The target is an acyl-CoA thioesterase from a Planctomycetaceae bacterium, or possibly one domain of it: MQSFQAKRRVEFADTDMAGIVHFSSFFRYMEETEYAFLRSLGLSVVIQDEMGTMGMPRREAKCQYHRPARFEEVLTIDLQVAHNDGLRMKHKFRITHQELLIAEGELMVVCCRFPKDRAPYAIPFPDQIIEHIPLNITRAEEDDTASS

The starting design is a minibinder of 68 residues: NLEEIFRRFGFSNTMKQILITIAEARGDDDEIERLLEEIFAKFSPGSDEFNEYLVEIIEELLDRISED

The two are predicted to dock like this:
């Protein structure tokens, strides 16, 4: 299973009046970690070509909260590529501080084209992405199908 | 059979892998061929409409595989 780890300091702007990370800030931490993951592979999330702009928006986002995180704490964010069928990629996150679980999250990423004169539409991830983050498909499955 | 379709139409390697995965999971590729022929009959290859419709159908097929 392909994975990536990032560190993120809680900044003042991330917190509420009590100095505790606002629930919505965790989505930004996860998004930042996704970008760092792609950067570590030499990839970009926004591509221009003759067809226009291509992006990788999130279609689904969720987060479950276990412990508060506070201003100045450095969080460890572990990303796992949990699913990739070539159209939809799911990243699962574990966010910890000093080995204690702070939050768990999940982002579902798709690839879209943004034409100038019509609504955006989904497309398969570019080959460059799949070359570095391979499909996890039934034929190539090494978990459930490979054993029985 | 899918090889003939891939030769006729300029699919990305990613799209080919997706279509092969669907065909193998279903045990035959006749439905996929029919769906692709219908799309090609309605839309110009490479148009935004073609690409959008193709992906919608492929998403539905992938969902049916995971439904069991």

The site consists mostly of target loops, and the binder meets it with helices 2 and 4. On helix 2, N13 and T14 hydrogen-bond to target D127, while M15, I18 and T21 rest on target P124, G86, L87 and I137. On helix 4, V55, I58 and L62 gather around target L87, flanked by acidic residues that face target R59, R88, R118 and Y121.

All structures and binding effects described here are computed, not measured. Each variant is built on and compared with the reference, the best design up to that point.

## Variant 1: T14->G

Our model suggests that T14->G severely hinders recognition of the target. In the reference, this helix 2 threonine hydrogen-bonds to the backbone of target F125, engages target D127 through both side chain and backbone, and lies against target I130. With glycine, no reliable complex is predicted. Glycine offers neither hydroxyl nor methyl group and favors helices poorly, any of which could matter. The threonine stays.

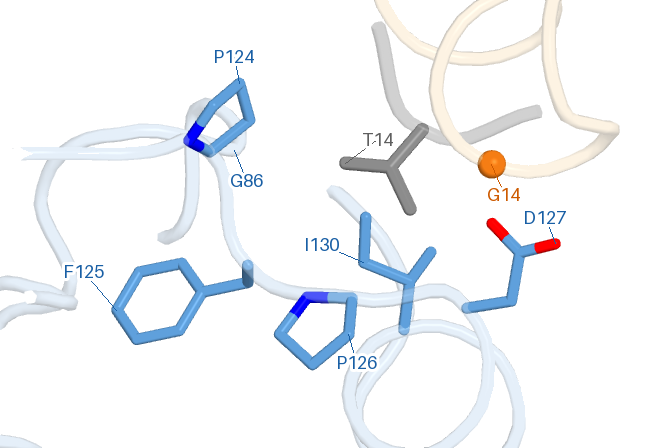
Binder T14->G beside target F125, D127 and I130, with the old side chain in gray, the new residue in orange and target residues in blue. In every panel, a dashed line is a polar contact in that particular model; a bond that most other predictions lack is treated as absent in the text.

## Variant 2: S12->D, D48->E, E49->N

Together, S12->D, D48->E and E49->N seem to diminish predicted affinity. On helix 4, E48 forms a salt bridge with target R118 but gives up the aspartate's hydrogen bond to target Y121. Neutral N49 loses its predecessor's bridge to R118, and binder E52 lets go of both target residues. Loop residue D12 only grazes the target. One new ion pair apparently cannot replace this network, and the set is discarded.

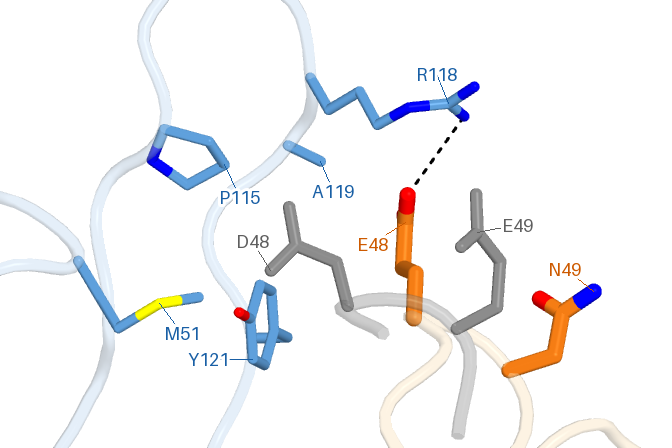
Binder D48->E and E49->N near target R118 and Y121.

## Variant 3: T14->Y, E24->W, N51->F

When T14->Y, E24->W and N51->F are modeled, the complex is strongly destabilized, and no dependable pose emerges. Binder E24 had no stable target contact, and N51 only brushed target Y121. Suspicion therefore falls on position 14, where a bulky ring probably cannot reproduce threonine's close hydrogen bonds, although the three changes are not separated. None is kept.

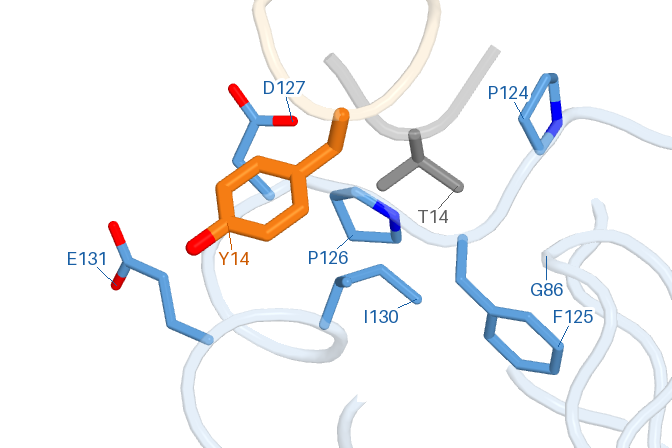
Binder T14->Y near target F125, D127 and I130.

## Variant 4: I18->A, D48->E, I58->T

According to the structural model, I18->A, D48->E and I58->T decrease binding. Alanine on helix 2 no longer covers target G86 and L87, while T58 still meets L87 with a more polar side chain. Binder E48 again trades the hydrogen bond to target Y121 for a bridge to target R118. Reduced hydrophobic burial and that exchange may both contribute, and the reference stands.

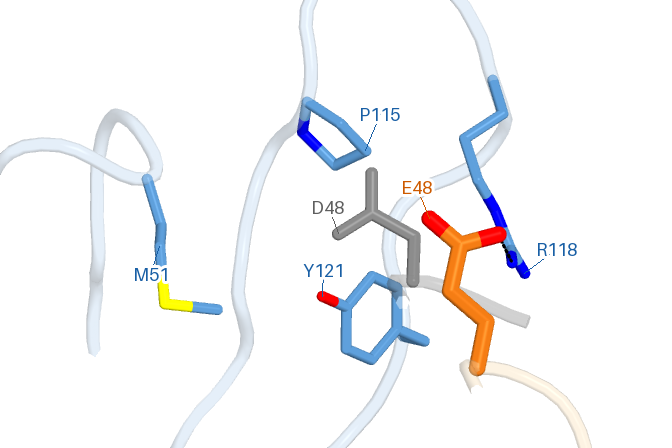
Binder D48->E beside target R118 and Y121.

## Variant 5: S12->R, E52->L, V55->F

The predicted effect of S12->R, E52->L and V55->F is lower affinity. Binder F55 reaches beyond valine's partners, target L87 and A122, to I123 and P124. However, L52 abandons target R118 and Y121, and R12 merely skims target D127. Helix 2 also loses hydrogen bonds to target F125 and D127, perhaps because the larger ring shifts the binder. The set is rejected.

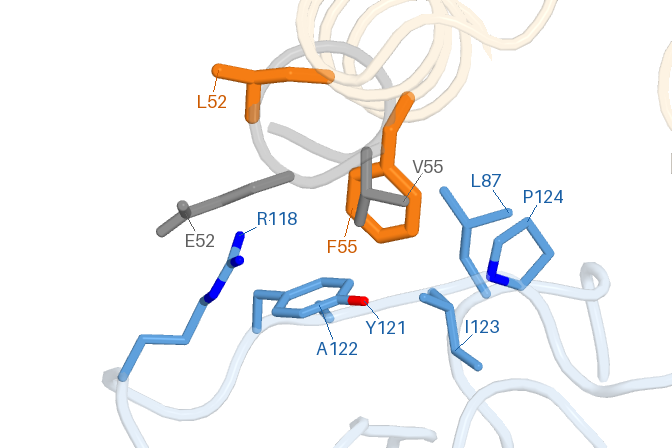
Binder V55->F and E52->L near target L87, R118 and Y121 to P124.

## Variant 6: S12->P, E52->R, L62->K

Our model suggests that S12->P, E52->R and L62->K greatly impair recognition. No convincing complex forms, so explanations rest on the old contacts. Binder R52 puts a positive charge where glutamate paired with target R118, and K62 replaces a leucine lying on target D85 and L87. Proline may also constrain the loop before helix 2. All three are dropped.

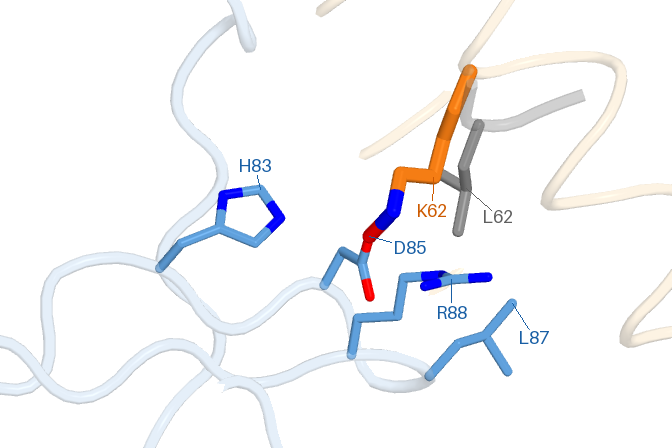
Binder L62->K near target D85, L87 and R88.

## Variant 7: L62->R

L62->R alone appears to diminish predicted affinity sharply, again leaving no trustworthy pose. Target D85 might look like a partner for arginine, but the leucine also covers hydrophobic L87, and target R88 is nearby. A long cation probably suits this spot poorly, which would also fit the lysine variant. Leucine remains.

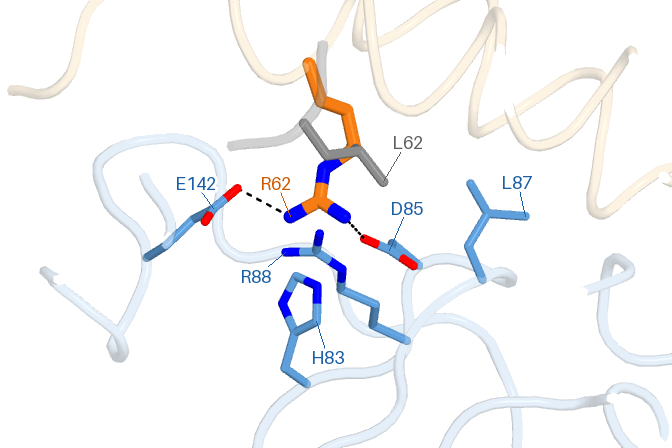
Binder L62->R near target H83, D85, L87 and R88.

## Variant 8: A25->K, N51->E, S66->R

When A25->K, N51->E and S66->R are modeled, the complex is stabilized. Near the end of helix 4, where serine made no lasting contact, R66 lies against target H83 and A140 and hydrogen-bonds to the backbone of target T138. Binder E51 now reaches target I123, whereas K25, like the alanine, stays clear of the target. The longer side chains at 51 and 66 plausibly widen the interface, though neither is tested alone. This variant becomes the reference.

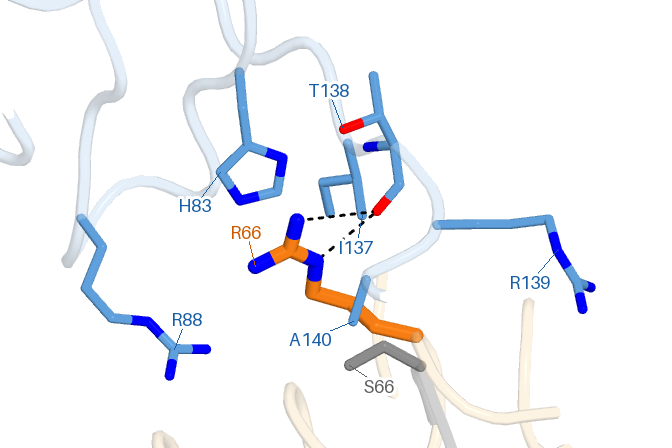
Binder S66->R beside target H83, T138 and A140.

## Variant 9: M15->I, E51->I, E59->F

The structural model indicates that M15->I, E51->I and E59->F decrease binding. Binder I15 preserves the contact with target P124, but I51 largely withdraws from target I123. Binder F59 lies on target L87, R88 and A122, at the cost of glutamate's salt bridges to target R59 and R88. Those arginines likely prefer a countercharge to a ring. The substitutions are not retained.

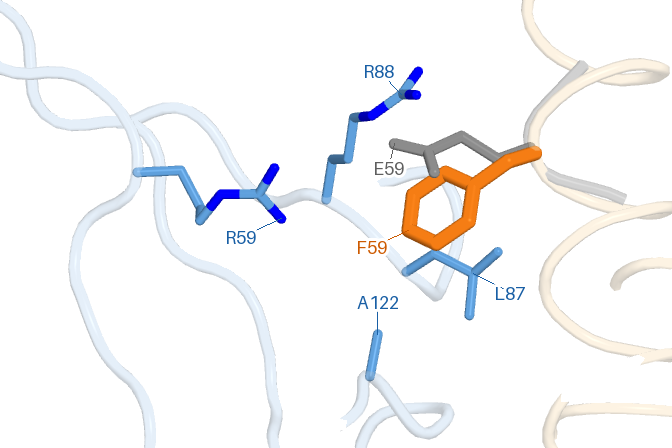
Binder E59->F among target R59, L87, R88 and A122.

## Variant 10: D48->H

The computed effect of D48->H is to raise affinity. Histidine keeps the hydrogen bond to target Y121 and also nestles against target M51, P115 and R118. Meanwhile, binder E51 gains a hydrogen bond to Y121, and binder E49 regains its bridge to R118. A compact polar ring seems to fill this recess while preserving the bond that glutamate lost. H48 is carried forward.

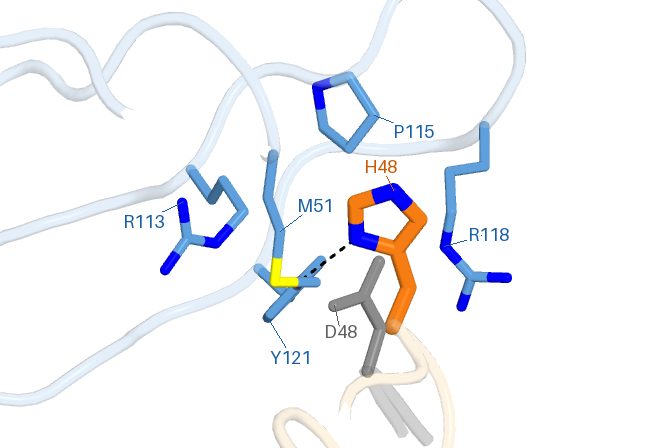
Binder D48->H among target M51, P115, R118 and Y121.

## Variant 11: T14->V, H48->Y, R66->S

Our model suggests that T14->V, H48->Y and R66->S strongly hinder recognition. Valine resembles threonine in shape and keeps the backbone bond to target D127, but without a hydroxyl it loses the side-chain bonds to target D127 and F125. Binder Y48 remains well surrounded, yet bonds to the backbone of target M51 instead of to Y121. Binder S66 surrenders the hold on target H83, T138 and A140. With three sites altered, blame cannot be divided, and the reference is unchanged.

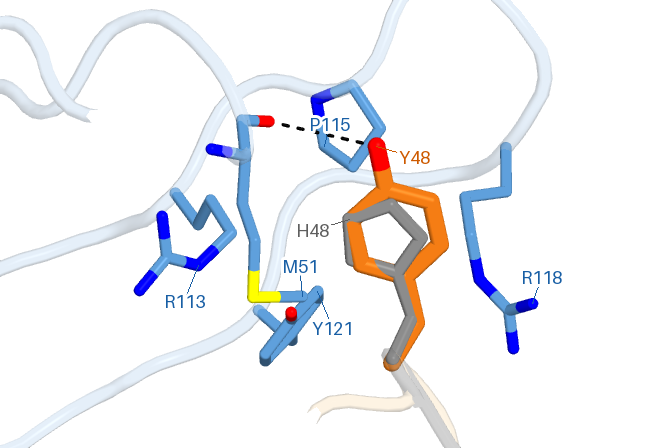
Binder H48->Y among target M51, R113, P115, R118 and Y121.

## Variant 12: T21->A, S47->T, L62->V

T21->A, S47->T and L62->V seem to enhance predicted affinity. Binder A21 loosens its contact with target I137, V62 keeps target D85 but leaves L87, and loop residue T47, like serine, just brushes target M51. These contacts do not explain the gain. Smaller side chains may let the helices settle differently, since binder Q17 now meets target L135 and binder R66 hydrogen-bonds to target H83, despite approaching the like charge of target R88. All three enter the reference.

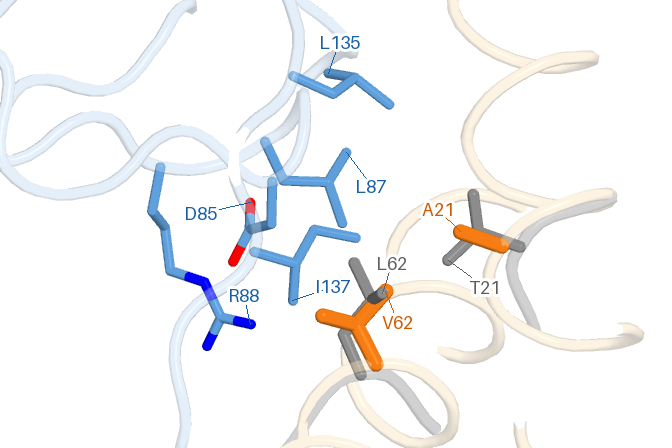
Binder L62->V and T21->A near target D85, L87, L135 and I137.

## Variant 13: E67->A

When E67->A is modeled, the complex is essentially unaffected. This glutamate at the end of helix 4 only skirts target R139 and A140, so alanine has little to lose. With no clear gain, E67 stays.

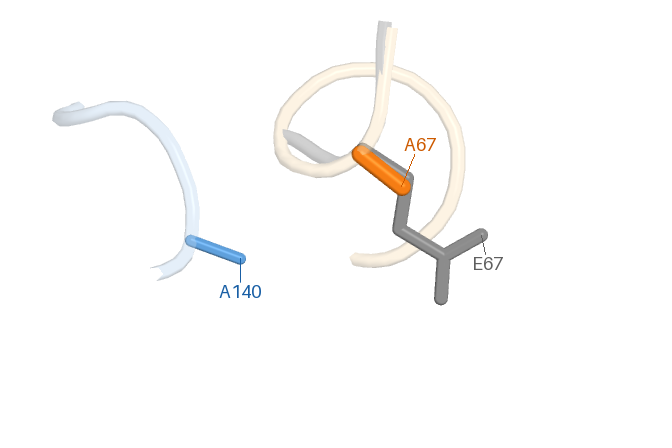
Binder E67->A near target A140.

## Variant 14: S12->K, E31->L, I65->V

According to the structural model, S12->K, E31->L and I65->V greatly decrease binding. Neither K12 nor L31, on helix 3, holds a target contact. Binder V65 gains one with target I137, while binder R66 loses its hydrogen bond to target H83. Such modest changes hardly account for so large a drop. The set is discarded.

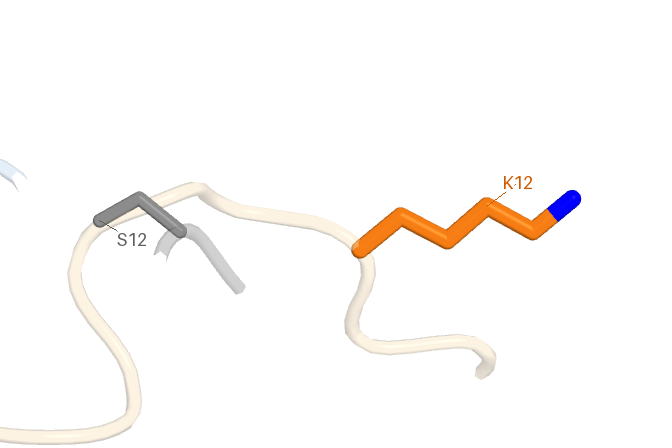
Binder S12->K, with the old binder overlaid on the new pose and no target residue close enough to draw.

## Variant 15: S12->K, I58->Q, D68->Q

The prediction for S12->K, I58->Q and D68->Q is much lower affinity. Binder Q58, replacing an isoleucine that now only grazes target L87, meets target L87 and P124 and bonds to the backbone of target D85. Binder Q68 preserves the backbone bond to target R139. Although K12 hardly contacts the target, nearby T14 loses target P124 and F125, suggesting that helix 2 is disturbed. None is adopted.

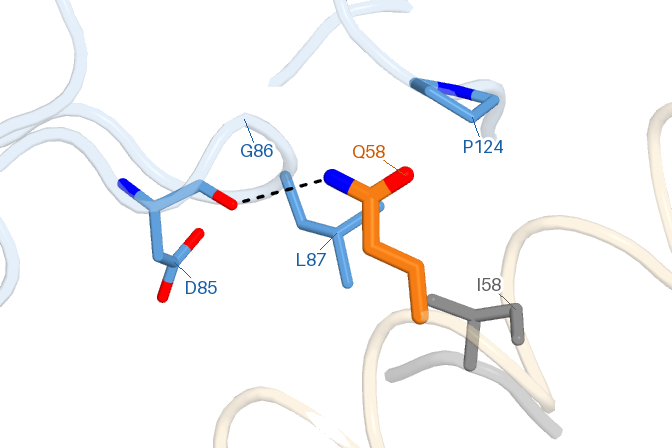
Binder I58->Q near target D85, G86, L87 and P124.

## Variant 16: S12->K

Our model suggests that S12->K by itself severely hinders recognition, so it could account for much of the loss in the two preceding variants. Serine only brushes target D127, whereas lysine pairs with target D49 and approaches the positive charge of target R113. These new partners hint at a displaced binder. Serine may help shape the turn into helix 2, and it is retained.

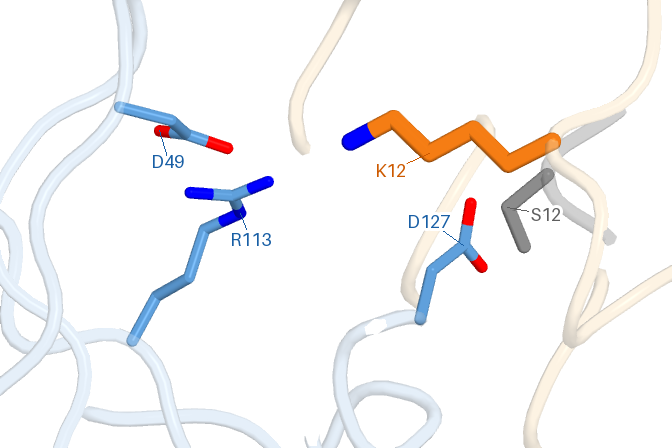
Binder S12->K with target D49, R113 and D127.

## What the target wants from a binder

The best design is variant 12, which carries T21->A, A25->K, S47->T, D48->H, N51->E, L62->V and S66->R: NLEEIFRRFGFSNTMKQILIAIAEKRGDDDEIERLLEEIFAKFSPGTHEFEEYLVEIIEELVDRIRED

Its interface is modeled with confidence, and it is predicted to bind far better than the starting design.

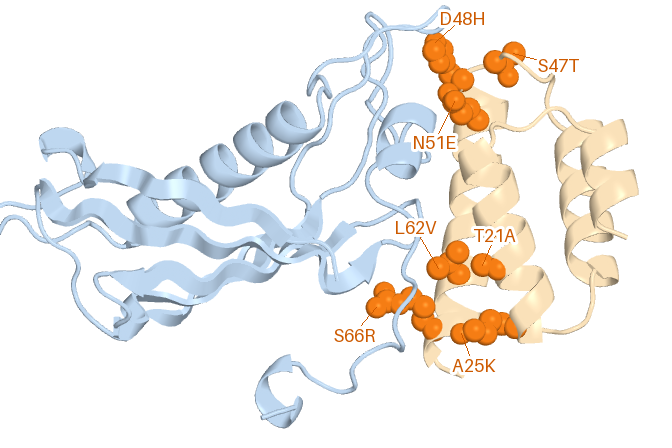
The final complex, with the target in pale blue, the binder in pale orange and side chains that differ from the start as orange spheres.

On helix 2, the predictions favor threonine at 14, whose hydroxyl serves target F125 and D127, with serine at 12 just before it. On helix 4, they favor histidine at 48, which both fills space and bonds to target Y121. Binder acids at 49, 51, 52, 59 and 63 complement target R118, R113, R59 and R88. Hydrophobic binder residues I18, V55 and V62 cover target D85 to L87 and A122 to P124, and binder R66 extends the interface to target H83, T138 and A140.

The clearest things to avoid in the binder, each modeled alone, are glycine at 14, lysine at 12 and arginine at 62. Combined substitutions also argue, less directly, against shrinking I18 or removing the acids that face the target's arginines. Added contacts alone do not ensure better predicted binding, particularly when existing hydrogen bonds or salt bridges are lost.